# Mutations in an antibody Fv against a DUF4936 protein

The target is a DUF4936 domain-containing protein from Polynucleobacter.

Target sequence: MNLYVYYKFLVDELPGVSSVVQRVQEQLAKEFPGLEFDLLKRPNKDDAGRETWMEIYILSDAVLPQFRLRLDQLALEEGLPHPRLNELFVPIDS

Starting Fv, numbered sequentially along each chain: VH: QVQLVQSGAEVKKPGASVKVSCKASGYTFTKSFINWVRQAPGQGLEWMGEIVPLNGKTYYDEKFQGRVTMTRDTSISTAYMELSRLRSDDTAVYYCARSFYFPDEPFAYWGQGTTVTVSS VL: DIQMTQSPSFLSASVGDRVTITCRASQSFFNSLAWYQQKPEKAPKRLIYKASTLQSGVPSRFSGSGSGTEFTLTISSLQPEDFATYYCQQLLLISYTFGQGTKLEIK

Structure prediction before any mutation:
């Protein structure tokens, strides 16, 4: 399972948010062995000056419900930008 | 089951304030967000703002900035919306609705609405 | 802020008809859009989220599609209980903008 989480925000209003996301991802990697993850952004800001960030998580179907609950709890506790939009994908050969 | 129960109808004069309550049950109040949406008679839905019950952080639509205050009391699982310096065009039904980070949760649950009438 | 424009604002149709309501966004997004049904003196009821995912308990005659700037709600065979006002809503940005609504009446 590939979980994609994205959101838009004004980075200047939250200058430390990349470090916060990295800490959340590192904590989740400890709690969910075998988790693969990344953090990406669009190359350009939108018309209002917002950046678009994408969190990427690759994990087994079996742990996905527990993982999603834990991710959302950490995002809430750390005050990450919202709304946090997400899409779920499977490998083509599934 | 998730329920949002709002306070009763209010009649106010121009220049007054109104405070509407929204009591949540059937879930952990601090693990979601509360939004306020209003609807004037015969008009569409208008988002007013959002409060994060866990920490009290608020986000207001620009139209209401400076007149609206959203608060909560986590001990009784209740959110509040206060609108000040009321005008006749603030006459509307005021709804609370739940949102959250989960992609299938935002605005799935609404309060019954609170009618606020502003007349001289 | 994202502006949401619905068309038509008013629709008259017969039971059994296929109806389509369109929502147009002022900026492009993937699928962060919901559709609501509202009957008089009632709170809105969510029908569809993520553009095409049917809410549990909503009849299968309702469907949603679209991405980018244009999204549609379709009722494949209109029933008497479907006469209501319908709203779209963007969920990409925290302003959570609603469309102005489409009133659907029986002809």
């Amino acid at each position: 399972m590939n979980l994609y989480v994205y959101y838009k925000f004004l980075v200047d209003e939250l200058p430390g948010v990349s470090s916060v996301v990295q800490r959340v991802q590192e904590q989740l990697a400890k709690e969910f062995p075998g988790l693969e993850f990344d953090l990406l952004k669009r190359p350009n800001k939108d018309d209002a000056g917002r950046e678009t960030w994408m969190e990427i998580y690759i994990l087994s179907d079996a742990v996905l419900p527990q993982f999603r609950l834990r991710l959302d709890q950490l995002a809430l506790e750390e005050g990450l930008p919202h709304p946090r939009l997400n899409e779920l994908f499977v490998p083509i050969d599934s | 089951q998730v329920q949002l129960v709002q306070s009763g109808a209010e009649v106010k004069k121009p220049g007054a304030s109104v405070k509407v309550s929204c009591k949540a049950s059937g879930y952990t109040f601090t693990k979601s967000f509360i939004n306020w949406v209003r609807q004037a008679p015969g008009q569409g839905l208008e988002w007013m703002g959002e409060i994060v019950p866990l920490n009290g952080k608020t986000y207001y639509d620009e139209k209401f900035q400076g007149r609206v205050t959203m608060t909560r009391d986590t001990s009784i699982s209740t959110a509040y919306m206060e609108l000040s310096r009321l005008r006749s065009d603030d006459t509307a039904v005021y709804y609370c609705a739940r949102s959250f980070y989960f992609p299938d949760e935002p605005f799935a649950y609404w309060g019954q609405g609170t009618t606020v009438t502003v007349s001289s | 802020d994202i502006q949401m424009t619905q068309s038509p604002s008013f629709l008259s149709a017969s039971v059994g008809d296929r109806v389509t309501i369109t929502c147009r966004a002022s900026q492009s997004f993937f699928n962060s859009l919901a559709w609501y049904q509202q009957k008089p003196e009632k709170a809105p009821k969510r029908l569809i989220y993520k553009a095409s995912t049917l809410q549990s308990g909503v009849p299968s005659r309702f469907s949603g599609s679209g991405s980018g700037t244009e999204f549609t709600l379709t009722i494949s065979s209109l029933q008497p209980e479907d006469f209501a006002t319908y709203y779209c809503q963007q969920l990409l940005l925290i302003s959570y903008t609603f469309g102005q609504g489409t009133k659907l009446e029986i002809k």

All structures and binding outcomes here are computed rather than measured.

(1) VH p.Leu54Tyr makes the modelled interaction much stronger. Leucine at this CDR-H2 position rests against target Leu76. Tyrosine keeps that contact and also reaches Glu77 on the same helix, while VH Phe102 gains contact with target Arg68. The longer, aromatic side chain probably covers this partly polar surface better. This variant becomes the parent.

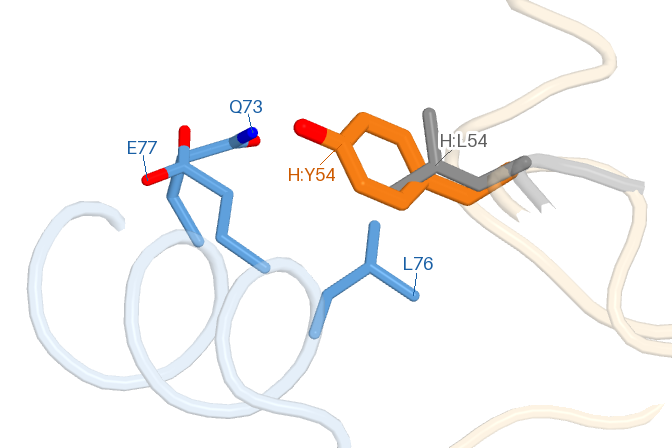
VH p.Leu54Tyr beside target Gln73, Leu76 and Glu77, with the old side chain gray, the new one orange and target residues blue. Each close-up shows one of several predicted models, with close polar atoms joined by dashes; only those that persist from model to model count as bonds in the text.

(2) With VL p.Leu93Gly, the modelled interaction gets much weaker. The parent's CDR-L3 leucine lies against target Lys8 and Arg50, whose long side chains offer nonpolar surface as well as charge. The variant cannot be placed reliably on the target, but glycine presumably gives up that packing and may loosen the loop.

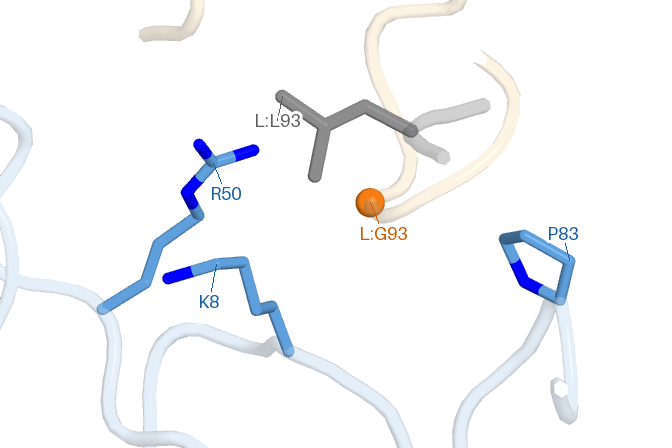
VL p.Leu93Gly with target Lys8, Arg50 and Pro83.

(3) VH p.Val52Leu greatly weakens the modelled interaction. This CDR-H2 valine only grazes target Leu76 and His82, and no dependable complex is predicted with leucine. The larger side chain may crowd the neighbouring binder residues that contact the same pair.

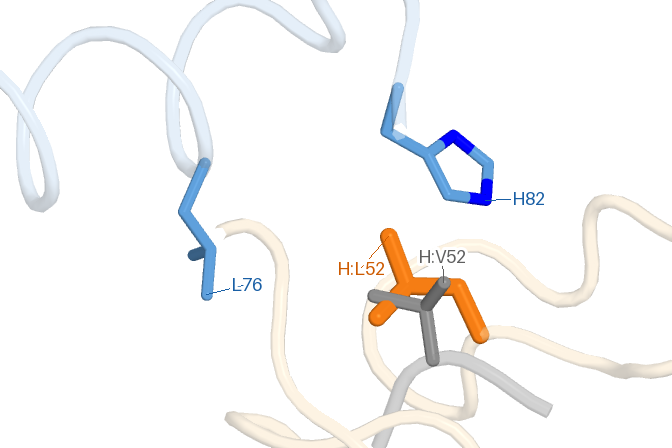
VH p.Val52Leu with target Leu76 and His82.

(4) Combining VH p.Phe102Ser + VL p.Ser32Gly + VL p.Ile94Asp leaves the modelled interaction far weaker. In the parent, VH Phe102 contacts target Arg68, Asp72 and Asn86, VL Ser32 meets target Leu85, and VL Ile94 lies against target His82. The variant's binding geometry is uncertain, and this result alone cannot assign the loss to any one mutation.

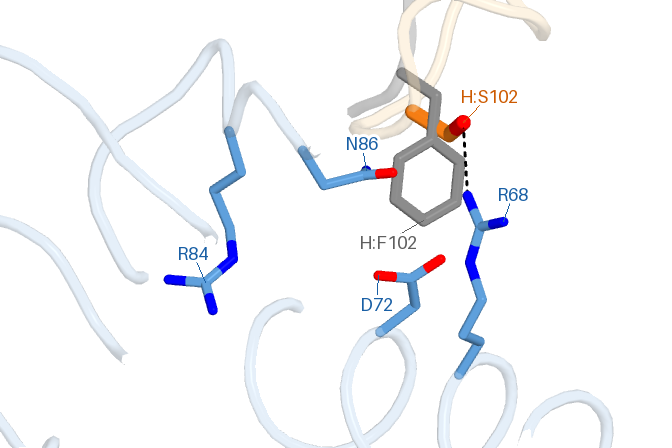
VH p.Phe102Ser with target Arg68, Asp72, Arg84 and Asn86.

(5) VL p.Phe30Ile gives a weaker modelled interaction. Both side chains at this CDR-L1 position touch target Glu87, so the contacts do not explain the difference. A flat aromatic ring may fit the surface better than a branched aliphatic group.

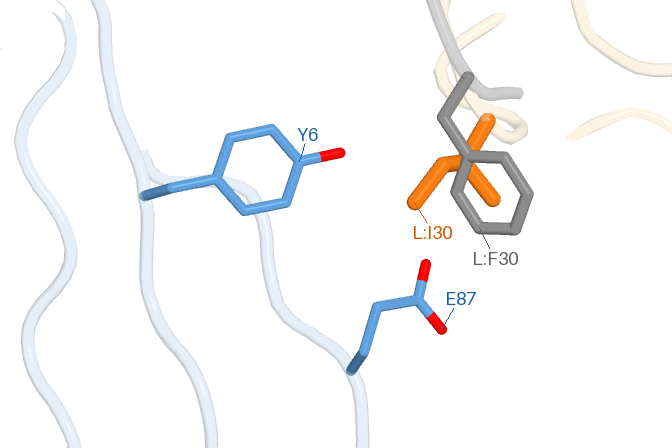
VL p.Phe30Ile with target Tyr6 and Glu87.

(6) After VL p.Ser32Leu, the modelled interaction is much weaker. The small CDR-L1 serine sits against target Leu85, and the leucine variant has no reliable predicted placement. Although two leucines are chemically compatible, there is probably too little room here for the added bulk.

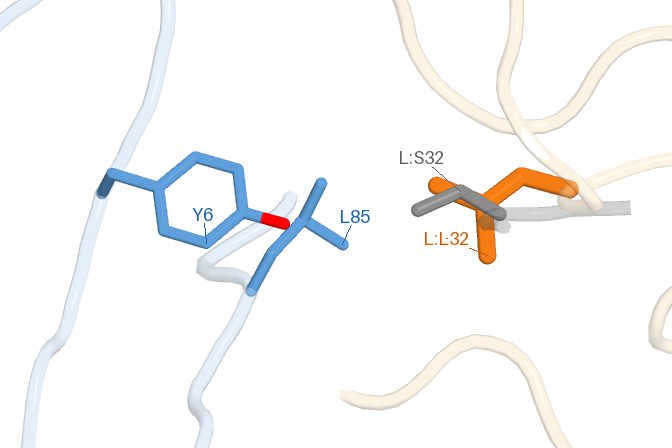
VL p.Ser32Leu with target Tyr6 and Leu85.

(7) VH p.Phe102Ser + VH p.Asp104Glu + VL p.Ser32Gly strengthens the modelled interaction. In CDR-H3, Ser102 trades the phenylalanine's packing for a hydrogen bond to target Asp72. VH Asp104 has no stable target contact, whereas glutamate, one methylene longer, forms a salt bridge with target Arg68. VL Gly32 only brushes target Leu85.

Nearby, VH Phe100 gains contact with target Asp72 and Leu76, and VH Pro103 shifts from target Leu85 to Asn86. Hydrogen bonds from VH Tyr101 and VL Lys50 to the target backbone at Arg84 and Asn86, respectively, are lost. No single mutation can take the credit, and all three pass into the new parent. Two also occur in variant 4, which casts suspicion on VL p.Ile94Asp there, although VH Glu104 could instead be compensating for them here.

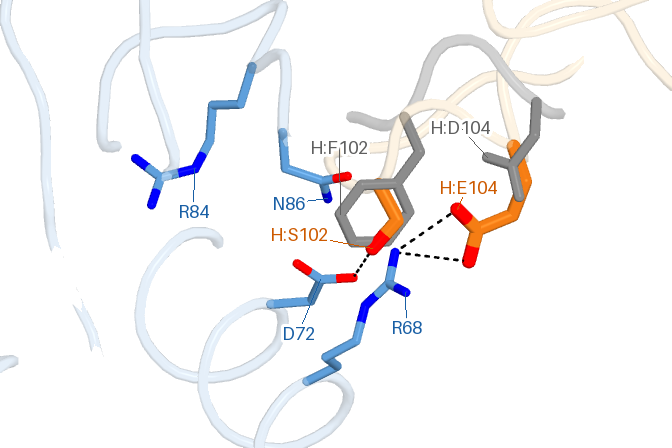
VH p.Phe102Ser + VH p.Asp104Glu with target Arg68, Asp72, Arg84 and Asn86.

(8) With VH p.Ser102Asp, the modelled interaction weakens. Serine's hydrogen bond to target Asp72 gives way to marginal contact with target Arg68 and Asp72, and VH Tyr101 loses its hydrogen bond to the backbone of target Leu80. A carboxylate cannot donate a hydrogen bond as a hydroxyl does, and it is probably repelled by the target's aspartate.

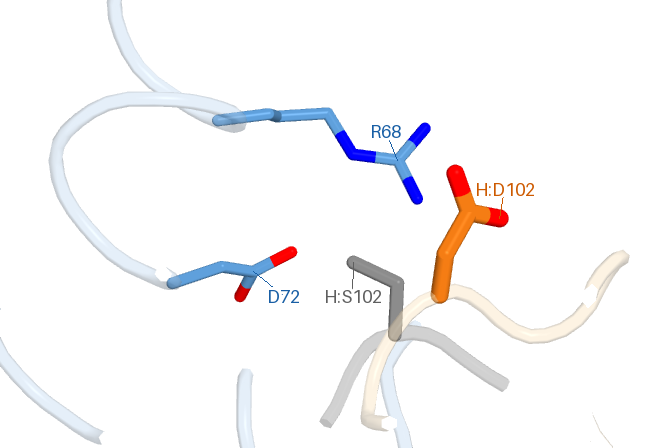
VH p.Ser102Asp with target Arg68 and Asp72.

(9) VL p.Phe30Asp makes the modelled interaction weaker. In the current parent, the phenylalanine lies against target Tyr6. Aspartate removes the ring and puts a negative charge near target Glu87, so both lost packing and repulsion may contribute.

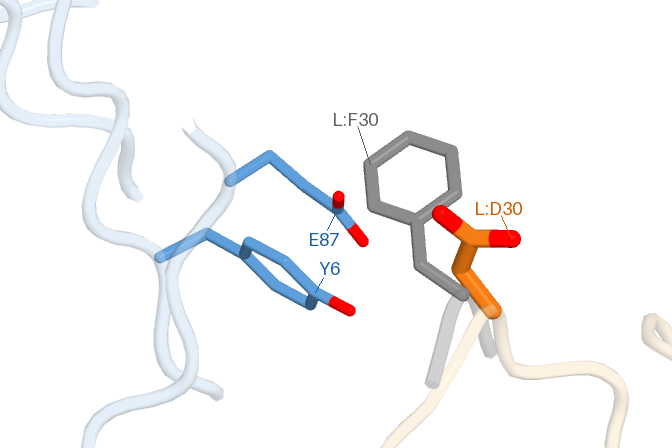
VL p.Phe30Asp with target Tyr6 and Glu87.

(10) For VH p.Tyr101Val + VL p.Ile94Asn + VL p.Tyr96His, the modelled interaction is far weaker. The parent's VH Tyr101 nestles among target Asp72, Ala75, Leu76, His82 and Arg84, and hydrogen-bonds to the target backbone at Ala75 and Leu80. VL Ile94 and Tyr96 cover target His82 and Pro83, respectively. The variant yields no trustworthy complex. Valine lacks tyrosine's reach and hydroxyl, but its effect cannot be separated from those of the two CDR-L3 mutations.

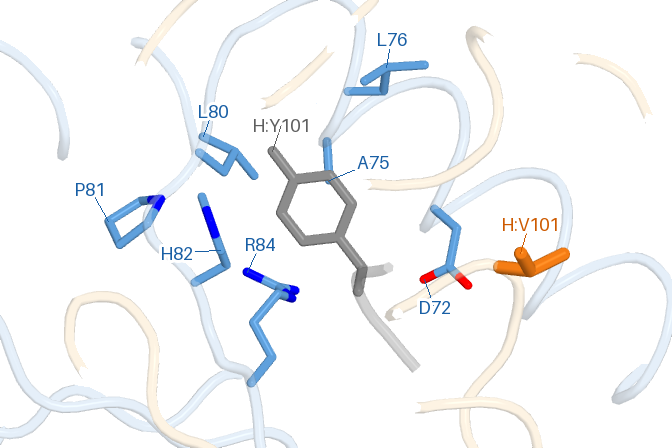
VH p.Tyr101Val laid onto the parent's pose, with target Asp72, Ala75, Leu76, Leu80, Pro81, His82 and Arg84.

(11) VH p.Tyr59Leu weakens the modelled interaction. The CDR-H2 tyrosine touches target His82, whereas leucine makes no lasting target contact, probably because it is too short. A new hydrogen bond between VL Asn31 and target Tyr6 does not make up the difference.

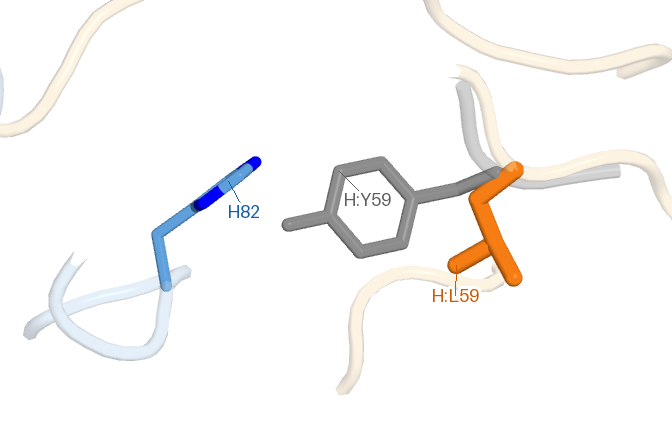
VH p.Tyr59Leu with target His82.

(12) With VL p.Phe29Leu, the modelled interaction gets stronger. This CDR-L1 phenylalanine has no consistent target contact and leucine only skims target Leu85, so the benefit is probably indirect, through a resettled loop. VL Gln27 gains a hydrogen bond to target Lys8, and VH Tyr101 and Pro103 gain packing against target Leu80 and Leu85, respectively. In exchange, VL Asn31 loses its hydrogen bond to target Glu87, and VL Leu92 leaves target Leu85. The variant becomes the parent.

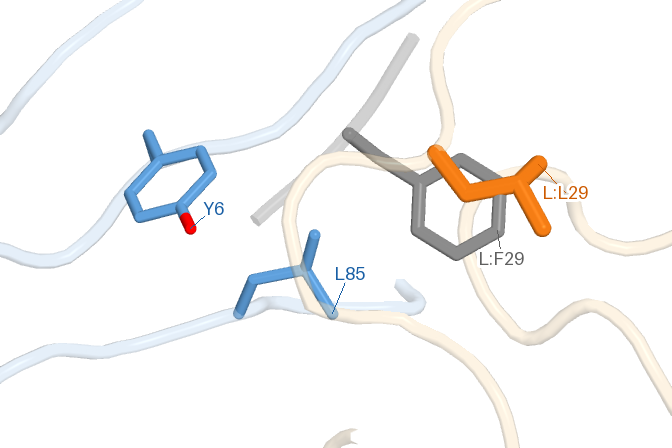
VL p.Phe29Leu with target Tyr6 and Leu85.

(13) VH p.Phe33His produces a much weaker modelled interaction. The CDR-H1 phenylalanine spans target Leu76 and His82. With histidine, the prediction settles on no reliable arrangement, which suggests that a smaller, more polar ring is a poor match for this patch.

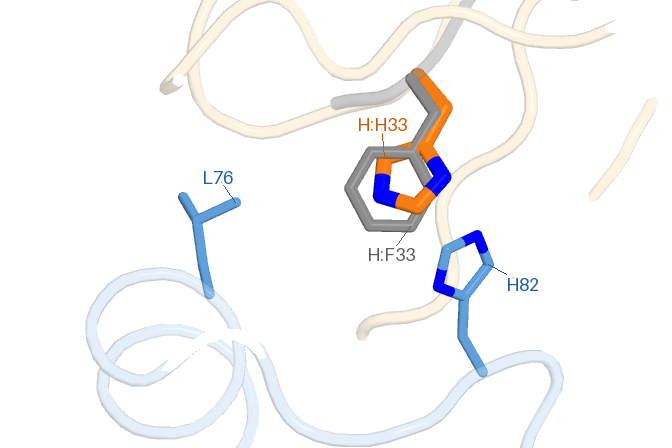
VH p.Phe33His laid onto the parent's pose, with target Leu76 and His82.

(14) After VH p.Phe33Asn, the modelled interaction is again much weaker. Asparagine offers a short polar amide in place of the ring that covers target Leu76 and His82, and the bound geometry is uncertain. Together, the two replacements point to a need for broad hydrophobic surface here.

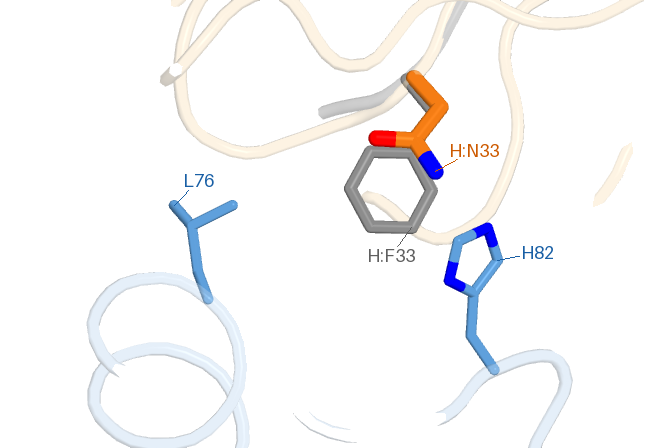
VH p.Phe33Asn laid onto the parent's pose, with target Leu76 and His82.

(15) VH p.Pro103Asp leaves the modelled interaction essentially unchanged. The CDR-H3 proline contacts target Leu85 and Asn86. Aspartate keeps the first contact and hydrogen-bonds to both the backbone and side chain of target Asn86, while VH Tyr101 loses packing against target Leu80. The new bonds may be offset by that loss, by desolvation of the charge or by a more flexible loop. The parent keeps proline.

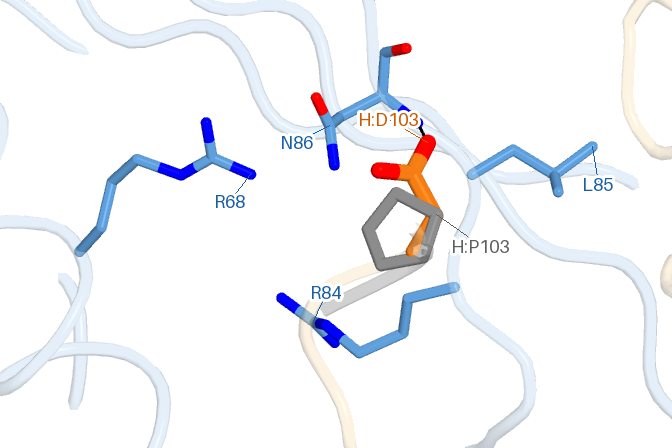
VH p.Pro103Asp with target Arg68, Arg84, Leu85 and Asn86.

(16) VH p.Phe100Trp sharply weakens the modelled interaction. This CDR-H3 phenylalanine fits against Asp72 and Leu76 on the target helix, while the tryptophan variant cannot be positioned with confidence. Since both residues are aromatic, the greater bulk of the indole is a likely cause.

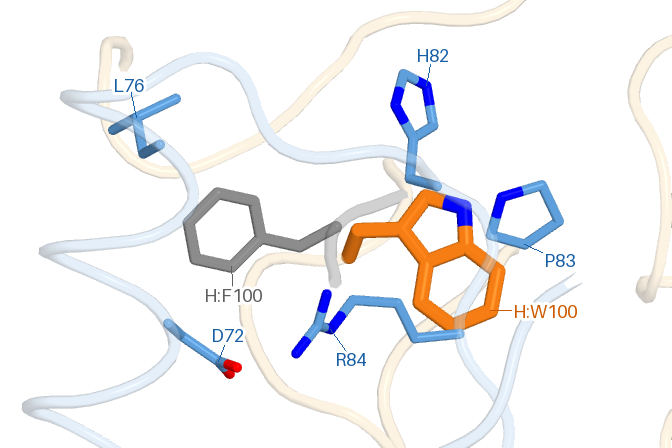
VH p.Phe100Trp laid onto the parent's pose, with target Asp72, Leu76, His82, Pro83 and Arg84.

(17) VL p.Phe30Asp, now in the parent carrying VL Leu29, makes the modelled interaction weaker. Phenylalanine here contacts target Tyr6 and Leu85. Aspartate keeps only the first of these and adds a salt bridge to target Arg42. VH Glu50 and VL Leu92 gain packing against target His82 and Leu85, respectively, but VH Pro103 leaves target Leu85 and VL Gln27 loses its hydrogen bond to target Lys8. Taken with variants 5 and 9, this suggests that the ring is worth more than even a paired charge.

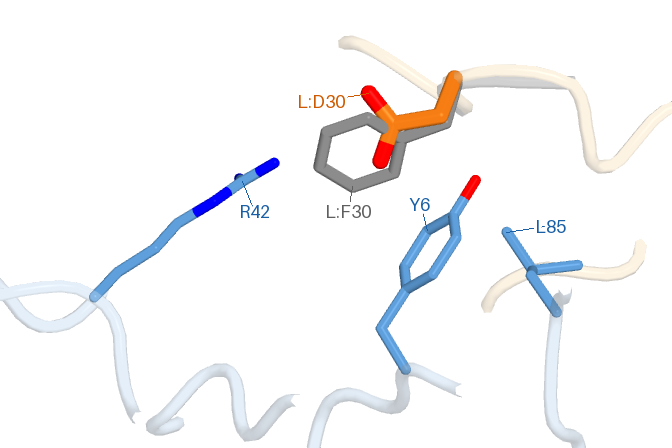
VL p.Phe30Asp with target Tyr6, Arg42 and Leu85.

Variant 12 is the best overall, with a confidently predicted interface and a modelled interaction much stronger than that of the starting Fv. It carries VH p.Leu54Tyr + VH p.Phe102Ser + VH p.Asp104Glu + VL p.Phe29Leu + VL p.Ser32Gly.

Final sequence: VH: QVQLVQSGAEVKKPGASVKVSCKASGYTFTKSFINWVRQAPGQGLEWMGEIVPYNGKTYYDEKFQGRVTMTRDTSISTAYMELSRLRSDDTAVYYCARSFYSPEEPFAYWGQGTTVTVSS VL: DIQMTQSPSFLSASVGDRVTITCRASQSLFNGLAWYQQKPEKAPKRLIYKASTLQSGVPSRFSGSGSGTEFTLTISSLQPEDFATYYCQQLLLISYTFGQGTKLEIK

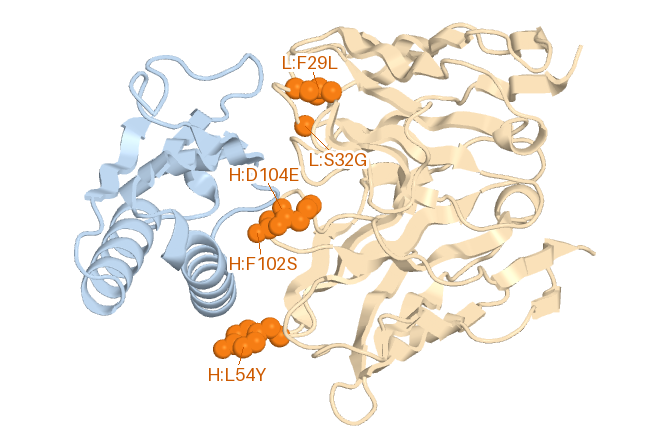
The final complex, with the target pale blue, the binder pale orange and side chains that differ from the start as orange spheres.

The predictions favor aromatic side chains around target Leu76 and His82, supplied by VH Phe33, Tyr54, Tyr59, Phe100 and Tyr101, the last of which also hydrogen-bonds to the target backbone. VH Glu50 adds a hydrogen bond to target His82. At the charged part of the helix, the favored combination offers a small hydrogen-bond donor, VH Ser102, to target Asp72 and a long acidic side chain, VH Glu104, to target Arg68.

In VL, the predictions favor an aromatic Phe30 against target Tyr6 and Leu85, leucine at position 29 and a small residue at position 32. VL Leu93 supplies nonpolar packing against target Lys8 and Arg50, as VL Ile94 and Tyr96 do against target His82 and Pro83. The changes to avoid are extra bulk at VH 52, VH 100 or VL 32, polar replacements at VH 33, smaller side chains at VH 59 or VL 93, and aspartate at VH 102 or VL 30.